# A nanobody against holo-[acyl-carrier-protein] synthase

Our target is bacterial holo-[acyl-carrier-protein] synthase, the enzyme that attaches the phosphopantetheine arm to acyl carrier protein. The site we are looking at is mostly helical, with a short stretch of strand alongside.

Here is the target: MPIGLGVDIITISRMRDVLETGGKVFMDKVFTPWEQQRAETHPDRVAYLAMTFAAKEAIFKTFGIGWETGVQFKEIEVRDGEHGEPIPVLTGRFAELASGRDVSRVLLSLSYDGDYAVAVATLSK

And here is our starting binder, a nanobody of 123 residues: QVQLVESGGGLVQAGGSLRLSCAASGSISSILVMGWYRQAPGKERELVAAISSGGSTDYADSVKGRFTISRDNAKNTVYLQMNSLKPEDTAVYYCNFVFLRYSGGVSDFPDYWGKGTPVTVSS

The predicted pose of the binder on its target:
């Protein structure tokens, strides 16, 4: 039974702009080394990064917390499952938060079309 | 609304040093990246140095070893220590802050630029 739901939408062009302005420093703040490397093999690097960012935001929303709580972007890593499905991996303080709420499963679905990337996340006990 | 105020520019002889600072004020949300850019006459604006809120840094190759970026998160301020200055460093220096803004279920990365502080390095 789901106990949380989150959604986020971001424009791919805004991600492109911030990658240009923030460069490596922005990349290292938001994305794990695995995600950065995976983006280089995706057909649309910027769309991949936008979806991945939206995924992290959607997951944050399911917990009802903001970035001010000290939780870091890189404590959520979005991996590929065996069939290409997005698999969130939680670490650090975020993993402790999930454990404290008896969260056993975080489901994630991503998509993009045109200039929009969207992510939906659910929490289950 | 966010305002960025640069200070510390001026005229200096080659080999000298300057320290730039840039403070953000107004409706401050989460700061992701703070950076310094420069633009010489007739040239495009280029990155000089950037620092994340977590302390990770990047530098243009032309300034590595001579310039140091640092931050004071409590004051929402970024600094650029510029040592061993060369005439080629002559430019208007701009600060830029990239924020994470979250409003109405939509994430955005607004950025703001300072007005610039001129630096002139004489021979």
């Amino acid at each position: 039974m789901p106990i949380g739901l989150g959604v986020d939408i971001i424009t791919i062009s805004r991600m492109r702009d911030v990658l240009e302005t923030g460069g490596k420093v922005f990349m290292d703040k938001v994305f794990t080394p695995w995600e950065q490397q995976r983006a280089e093999t995706h057909p649309d690097r910027v769309a991949y990064l936008a979806m991945t960012f939206a995924a992290k935001e959607a997951i944050f929303k399911t917990f009802g917390i903001g970035w001010e709580t000290g939780v870091q972007f890189k404590e959520i890593e979005v991996r590929d499952g065996e069939h290409g499905e997005p698999i969130p991996v939680l670490t650090g303080r975020f993993a402790e938060l999930a454990s404290g709420r008896d969260v056993s499963r975080v489901l994630l679905s991503l998509s993009y079309d045109g200039d929009y990337a969207v992510a939906v996340a659910t929490l289950s006990k | 609304q966010v305002q960025l105020v640069e200070s510390g520019g001026g005229l200096v002889q080659a080999g000298g040093s300057l320290r730039l600072s840039c403070a953000a004020s107004g409706s401050i949300s989460s700061i992701l990246v703070m950076g310094w850019y420069r633009q010489a006459p007739g040239k495009e604006r280029e990155l000089v140095a950037a620092i994340s809120s977590g302390g990770s840094t990047d530098y243009a190759d032309s300034v590595k070893g001579r310039f140091t970026i640092s931050r004071d998160n409590a004051k929402n301020t970024v600094y650029l220590q510029m040592n061993s200055l060369k005439p080629e460093d002559t430019a208007v220096y701009y600060c830029n802050f990239v924020f994470l803004r979250y409003s109405g279920g939509v994430s955005d990365f607004p950025d703001y630029w300072g007005k610039g502080t001129p630096v002139t390095v004489s021979s």

Numbering runs sequentially along each chain, with no antibody scheme. Every structure and outcome you will meet is a computed prediction, and none has been measured.

On the target, I10, M15, V18, V25, F26 and F53 offer hydrophobic surface, while D8, R14, K24, D28, K29, E57 and K61 supply charges. In each round, a script changes the best design so far, which we will call the current lead, and we compare the two.

## The CDR2 edge

We begin with D58->G. The binder's D58 rests against the target's K24. The prediction is a far worse binder, one that cannot be placed on the target with confidence. Glycine removes both the contact and a negative charge near lysine, and it may also loosen the backbone. We keep the starting design.

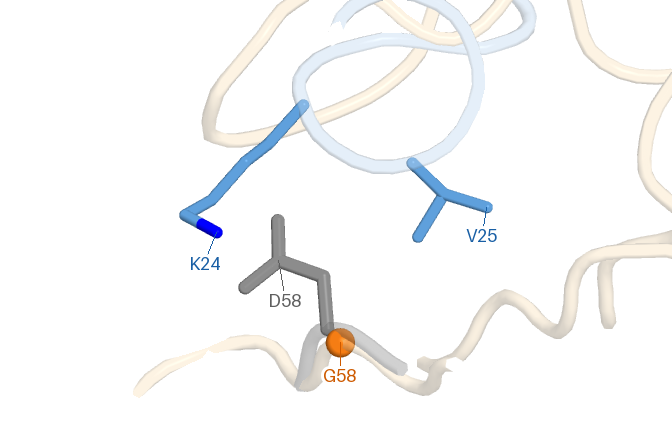
D58->G is laid onto the earlier design's pose near the target's K24 and V25, with the old side chain gray, the new one orange and target residues blue. Dashes in these pictures mark polar contacts in a single prediction; only those that persist from model to model count as bonds in the text.

Next comes S56->T, at a serine that only grazes the target's V25. This is predicted to make the nanobody bind about the same. Threonine brushes V25 and D28, and elsewhere the binder's F109 loses a backbone hydrogen bond to the target's R14. An extra methyl group probably has little to press against here, and we stay with serine.

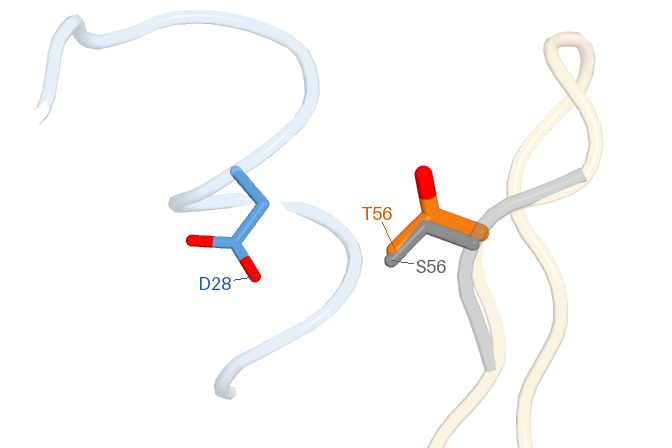
S56->T is shown beside the target's D28.

## CDR3 and the charged residues

Round three is Y102->R, replacing a tyrosine that lies against the target's K61. The variant is predicted to be better able to bind. Arginine forms a salt bridge with the target's E57 and leans on W67. It probably suits this spot because it offers a positive charge for the glutamate and a long, flat surface for the aromatic ring. This becomes the current lead.

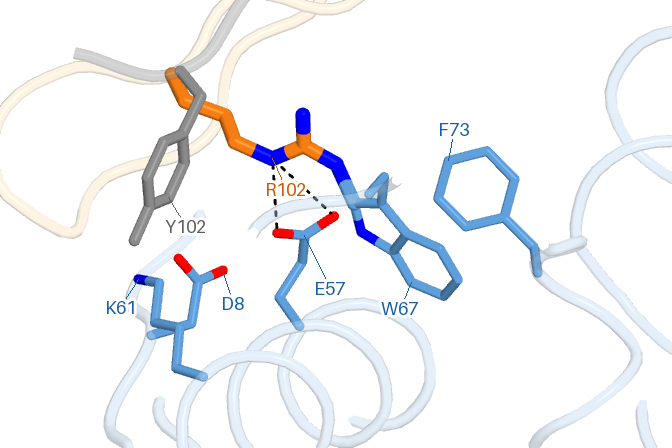
Y102->R is shown among the target's D8, E57, K61, W67 and F73.

Now take D108->S. The binder's aspartate sits against the target's R14 and makes a salt bridge with it. The resulting interface is likely worse than that of the current lead. Serine keeps no consistent contact with the target, presumably because it is small and has no charge to draw the arginine. We leave this change behind.

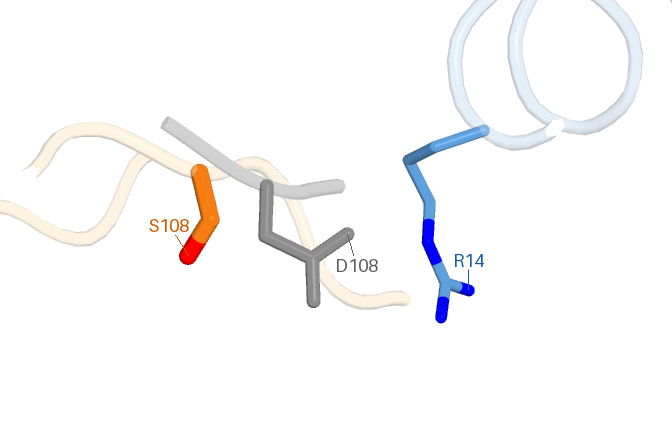
D108->S is shown next to the target's R14.

## CDR2 along the helix

With S52->N, we replace a serine that in the current lead only skims the target's V25 and K29. According to the prediction, the binder is now better at holding the target. Asparagine hydrogen-bonds to the backbone of V25 and settles against both V25 and K29. Its amide seems to span a gap that serine is too short to close. We carry N52 forward.

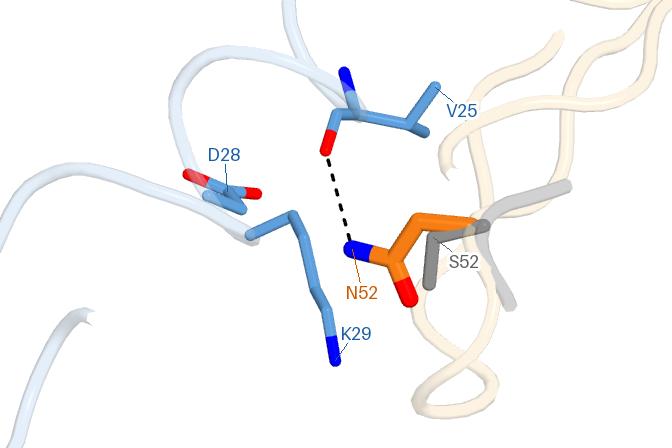
S52->N is shown with the target's V25, D28 and K29.

Next door is I51->V, where the isoleucine has just a glancing contact with the target's V25. We get essentially no change in predicted binding. Valine makes the same faint contact, while the binder's S107 loses its hydrogen bond to the target's D8. Position 51 appears to contribute little directly, and the current lead stands.

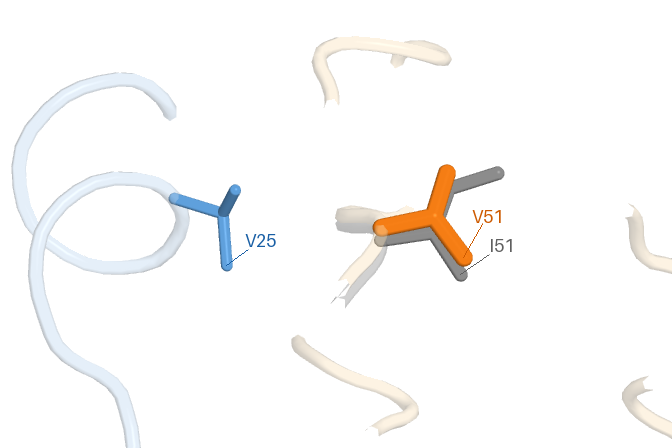
I51->V is shown near the target's V25.

## The hydrophobic patch and its surroundings

Round seven tries D108->E, again at the aspartate paired with the target's R14. This is predicted to make the nanobody bind better. Glutamate still lies against R14, although the salt bridge is no longer seen. Elsewhere, the binder's S56 gains a hydrogen bond to the target's D28, F109 comes against R14, and S107 loses its bond to D8. The longer acid may let the loop settle differently, but the contacts offer no clear explanation. E108 joins the current lead.

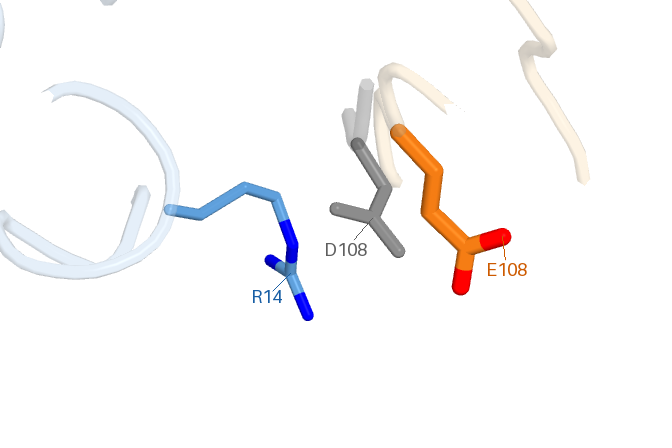
D108->E is shown beside the target's R14.

Then we have F109->S. This binder phenylalanine nestles among the target's I10, R14, M15, V18, F26 and F53. The variant is predicted to be far less able to bind, and no reliable bound arrangement emerges. A small polar side chain would leave this largely greasy hollow empty, which suggests that position 109 is an anchor. We keep phenylalanine.

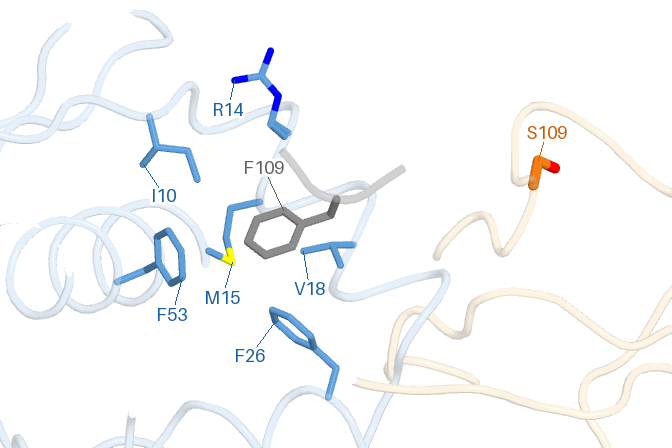
F109->S is laid onto the earlier design's pose among the target's I10, R14, M15, V18, F26 and F53.

Round nine combines R102->K and G105->T. The arginine pairs with the target's E57 and touches W67, while the glycine's backbone hydrogen-bonds to K61. Predicted binding is weaker than for the current lead. Lysine keeps the salt bridge and threonine keeps the backbone bond, but position 102 no longer touches W67. That loss could matter, or threonine could strain a loop shaped around glycine. We cannot separate the two changes, and neither is kept.

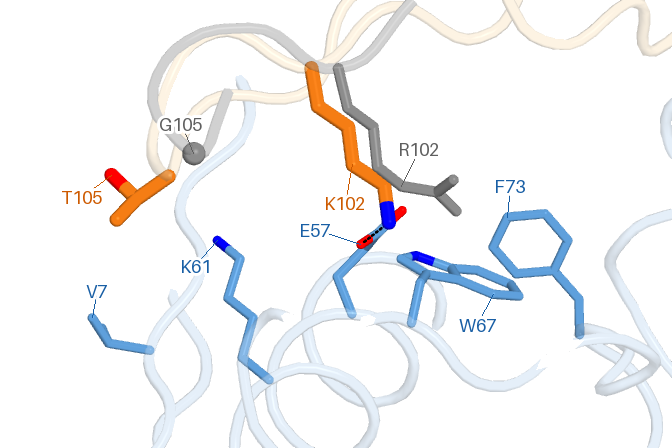
R102->K and G105->T are shown with the target's V7, E57, K61, W67 and F73.

Over in CDR1, we try V33->M, at a valine that contacts the target's G22, V25 and F26. According to the prediction, this makes the binder worse at holding the target. Methionine touches the same residues, but the binder's V98 loses contact with the target's T21. Perhaps the longer chain crowds a space that valine already fills. Valine stays.

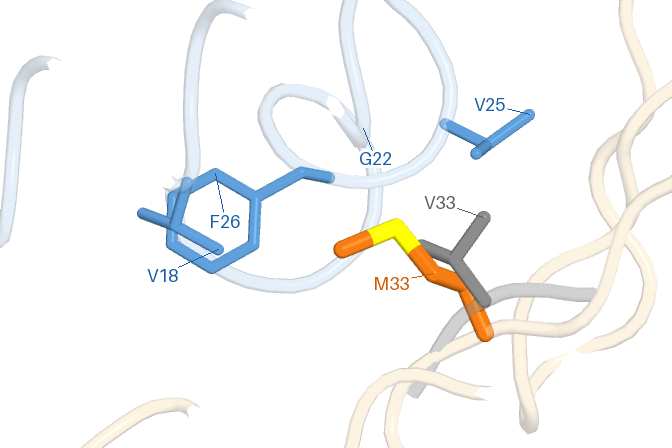
V33->M is shown against the target's V18, G22, V25 and F26.

Round eleven is F109->V, back at the ring surrounded by the target's I10, R14, M15, V18, F26 and F53. The prediction is a worse binder. Valine's side chain reaches only F53, though its backbone hydrogen-bonds to R14. The binder's L100, R102 and S107 pick up contacts, while V33, S56 and V98 lose some. Valine is hydrophobic but seems too short to fill the hollow, so the current lead stands.

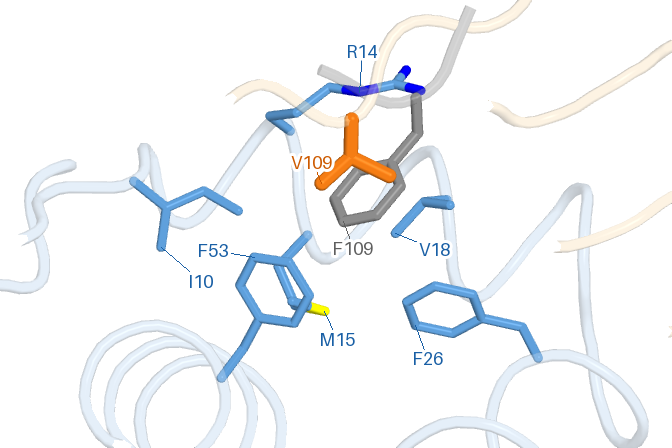
F109->V is shown among the target's I10, R14, M15, V18, F26 and F53.

Now we pair N52->S with D111->I. The asparagine holds the target's V25 backbone and rests on V25 and K29, while the aspartate lightly touches T21. Together, the changes are predicted to make the nanobody bind far worse. Serine loses the hydrogen bond and keeps only faint contacts. Isoleucine lies against the target's D17 and T21, and the binder's S107 gains bonds to D8 and I9, while V33 and S56 each lose a contact. Round five suggests that giving up asparagine costs something, and a hydrophobic group beside D17 may add to that. We keep neither change.

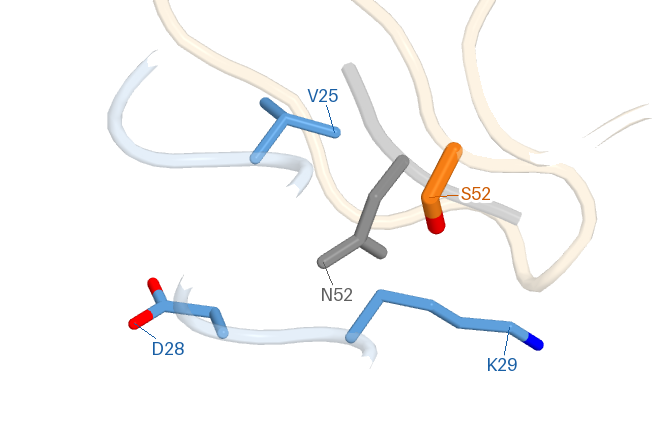
N52->S is shown with the target's V25, D28 and K29.

Round thirteen brings L32->P together with N52->S. The binder's leucine lies on the target's F26, and the asparagine again holds V25 and K29. This variant is predicted to be far less able to bind, with no dependable placement on the target. Proline may distort CDR1 just as serine gives up the CDR2 hydrogen bond, but we have no test of proline alone. The current lead is unchanged.

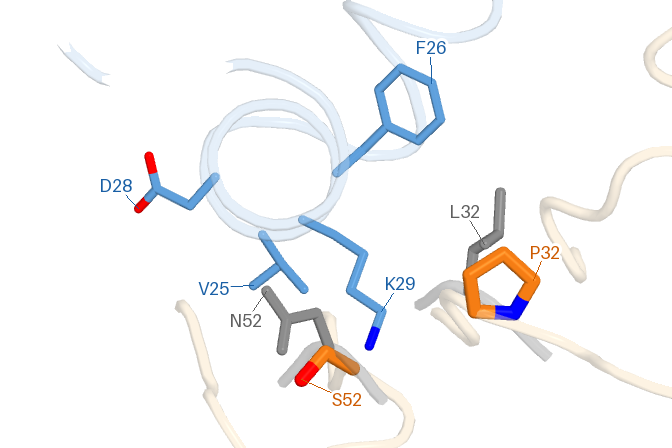
N52->S and L32->P are shown with the target's V25, F26, D28 and K29.

Next are V98->I and F109->L. The binder's valine touches the target's T21, and the phenylalanine occupies the hollow of I10, R14, M15, V18, F26 and F53. The interface is likely better than that of the current lead. Isoleucine reaches V18 as well as T21. Leucine retains I10, V18, F26 and F53 and hydrogen-bonds to R14 through its backbone. The binder's S107 gains bonds to D8 and E57, while V33 and S56 each lose a contact. Leucine seems large enough where valine and serine are not, and isoleucine may fill space alongside it. The credit belongs to the pair, and both go forward.

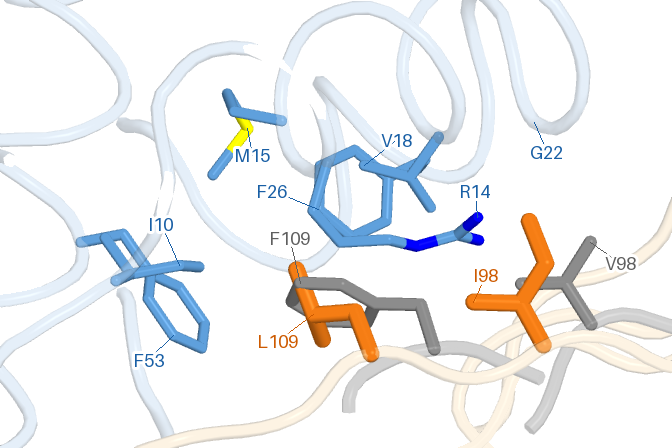
V98->I and F109->L are shown with the target's I10, R14, M15, V18, G22, F26 and F53.

Round fifteen combines A50->Y and S107->D. The binder's alanine sits against the target's V25. The serine hydrogen-bonds to the target's D8 and E57, pairs backbone to backbone with I9, and lies against F53 and E57. According to the prediction, the binder becomes far worse at holding the target, and its position is left uncertain. Tyrosine may be too bulky for the space by V25, and aspartate would bring a negative charge up against two acids. Either could be responsible, and both are dropped.

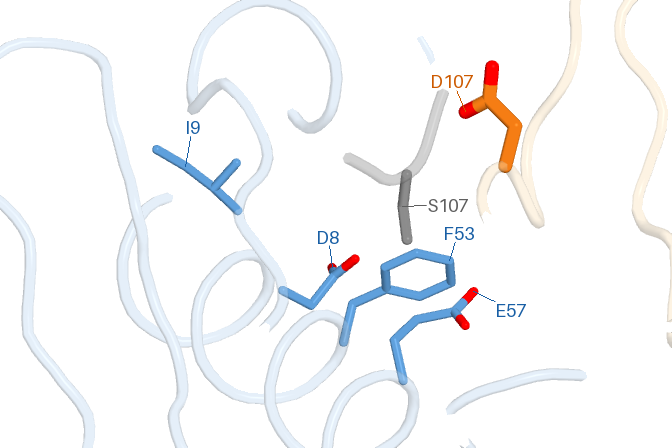
S107->D is shown with the target's D8, I9, F53 and E57.

## The whole interface

The best design overall comes from round fourteen and carries S52->N, V98->I, Y102->R, D108->E and F109->L. It is predicted to bind far better than the starting nanobody, and its modelled interface is confident.

Here is its sequence: QVQLVESGGGLVQAGGSLRLSCAASGSISSILVMGWYRQAPGKERELVAAINSGGSTDYADSVKGRFTISRDNAKNTVYLQMNSLKPEDTAVYYCNFIFLRRSGGVSELPDYWGKGTPVTVSS

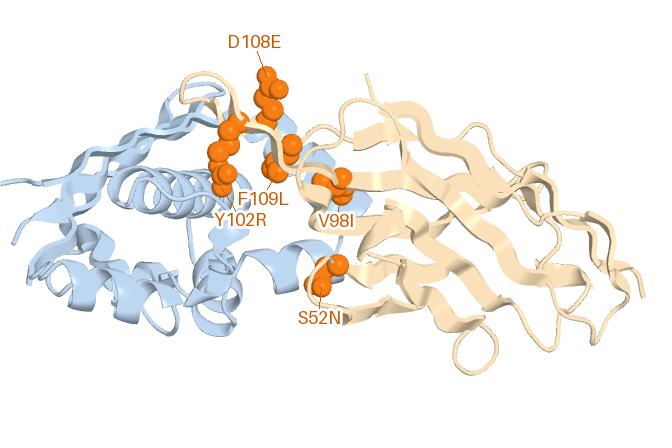
The final complex is shown with the target pale blue, the binder pale orange and the side chains that differ from the start as orange spheres.

So what does this target want? At the center, the predictions favor a sizeable hydrophobic side chain at binder position 109, facing the target's I10, V18, F26 and F53. Phenylalanine serves, and the favored combination is leucine there with isoleucine at 98.

Around that center, they favor arginine at binder position 102 for the target's E57, asparagine at 52 for the V25 backbone, and an acid at 108, preferably glutamate. They also favor keeping the binder's D58 beside the target's K24 and the compact V33 against V25 and F26. In the final model, the binder's S107 bonds to the target's D8, I9 and E57, and its D111 makes the salt bridge to R14. The small changes tried at 51 and 56 make little difference.

The predictions argue against serine or valine at binder position 109, glycine at 58, serine at 108 and methionine at 33. Proline at 32, tyrosine at 50, lysine at 102, threonine at 105, aspartate at 107 and isoleucine at 111 also call for caution, though each appears only in a pair of changes that weakens predicted binding.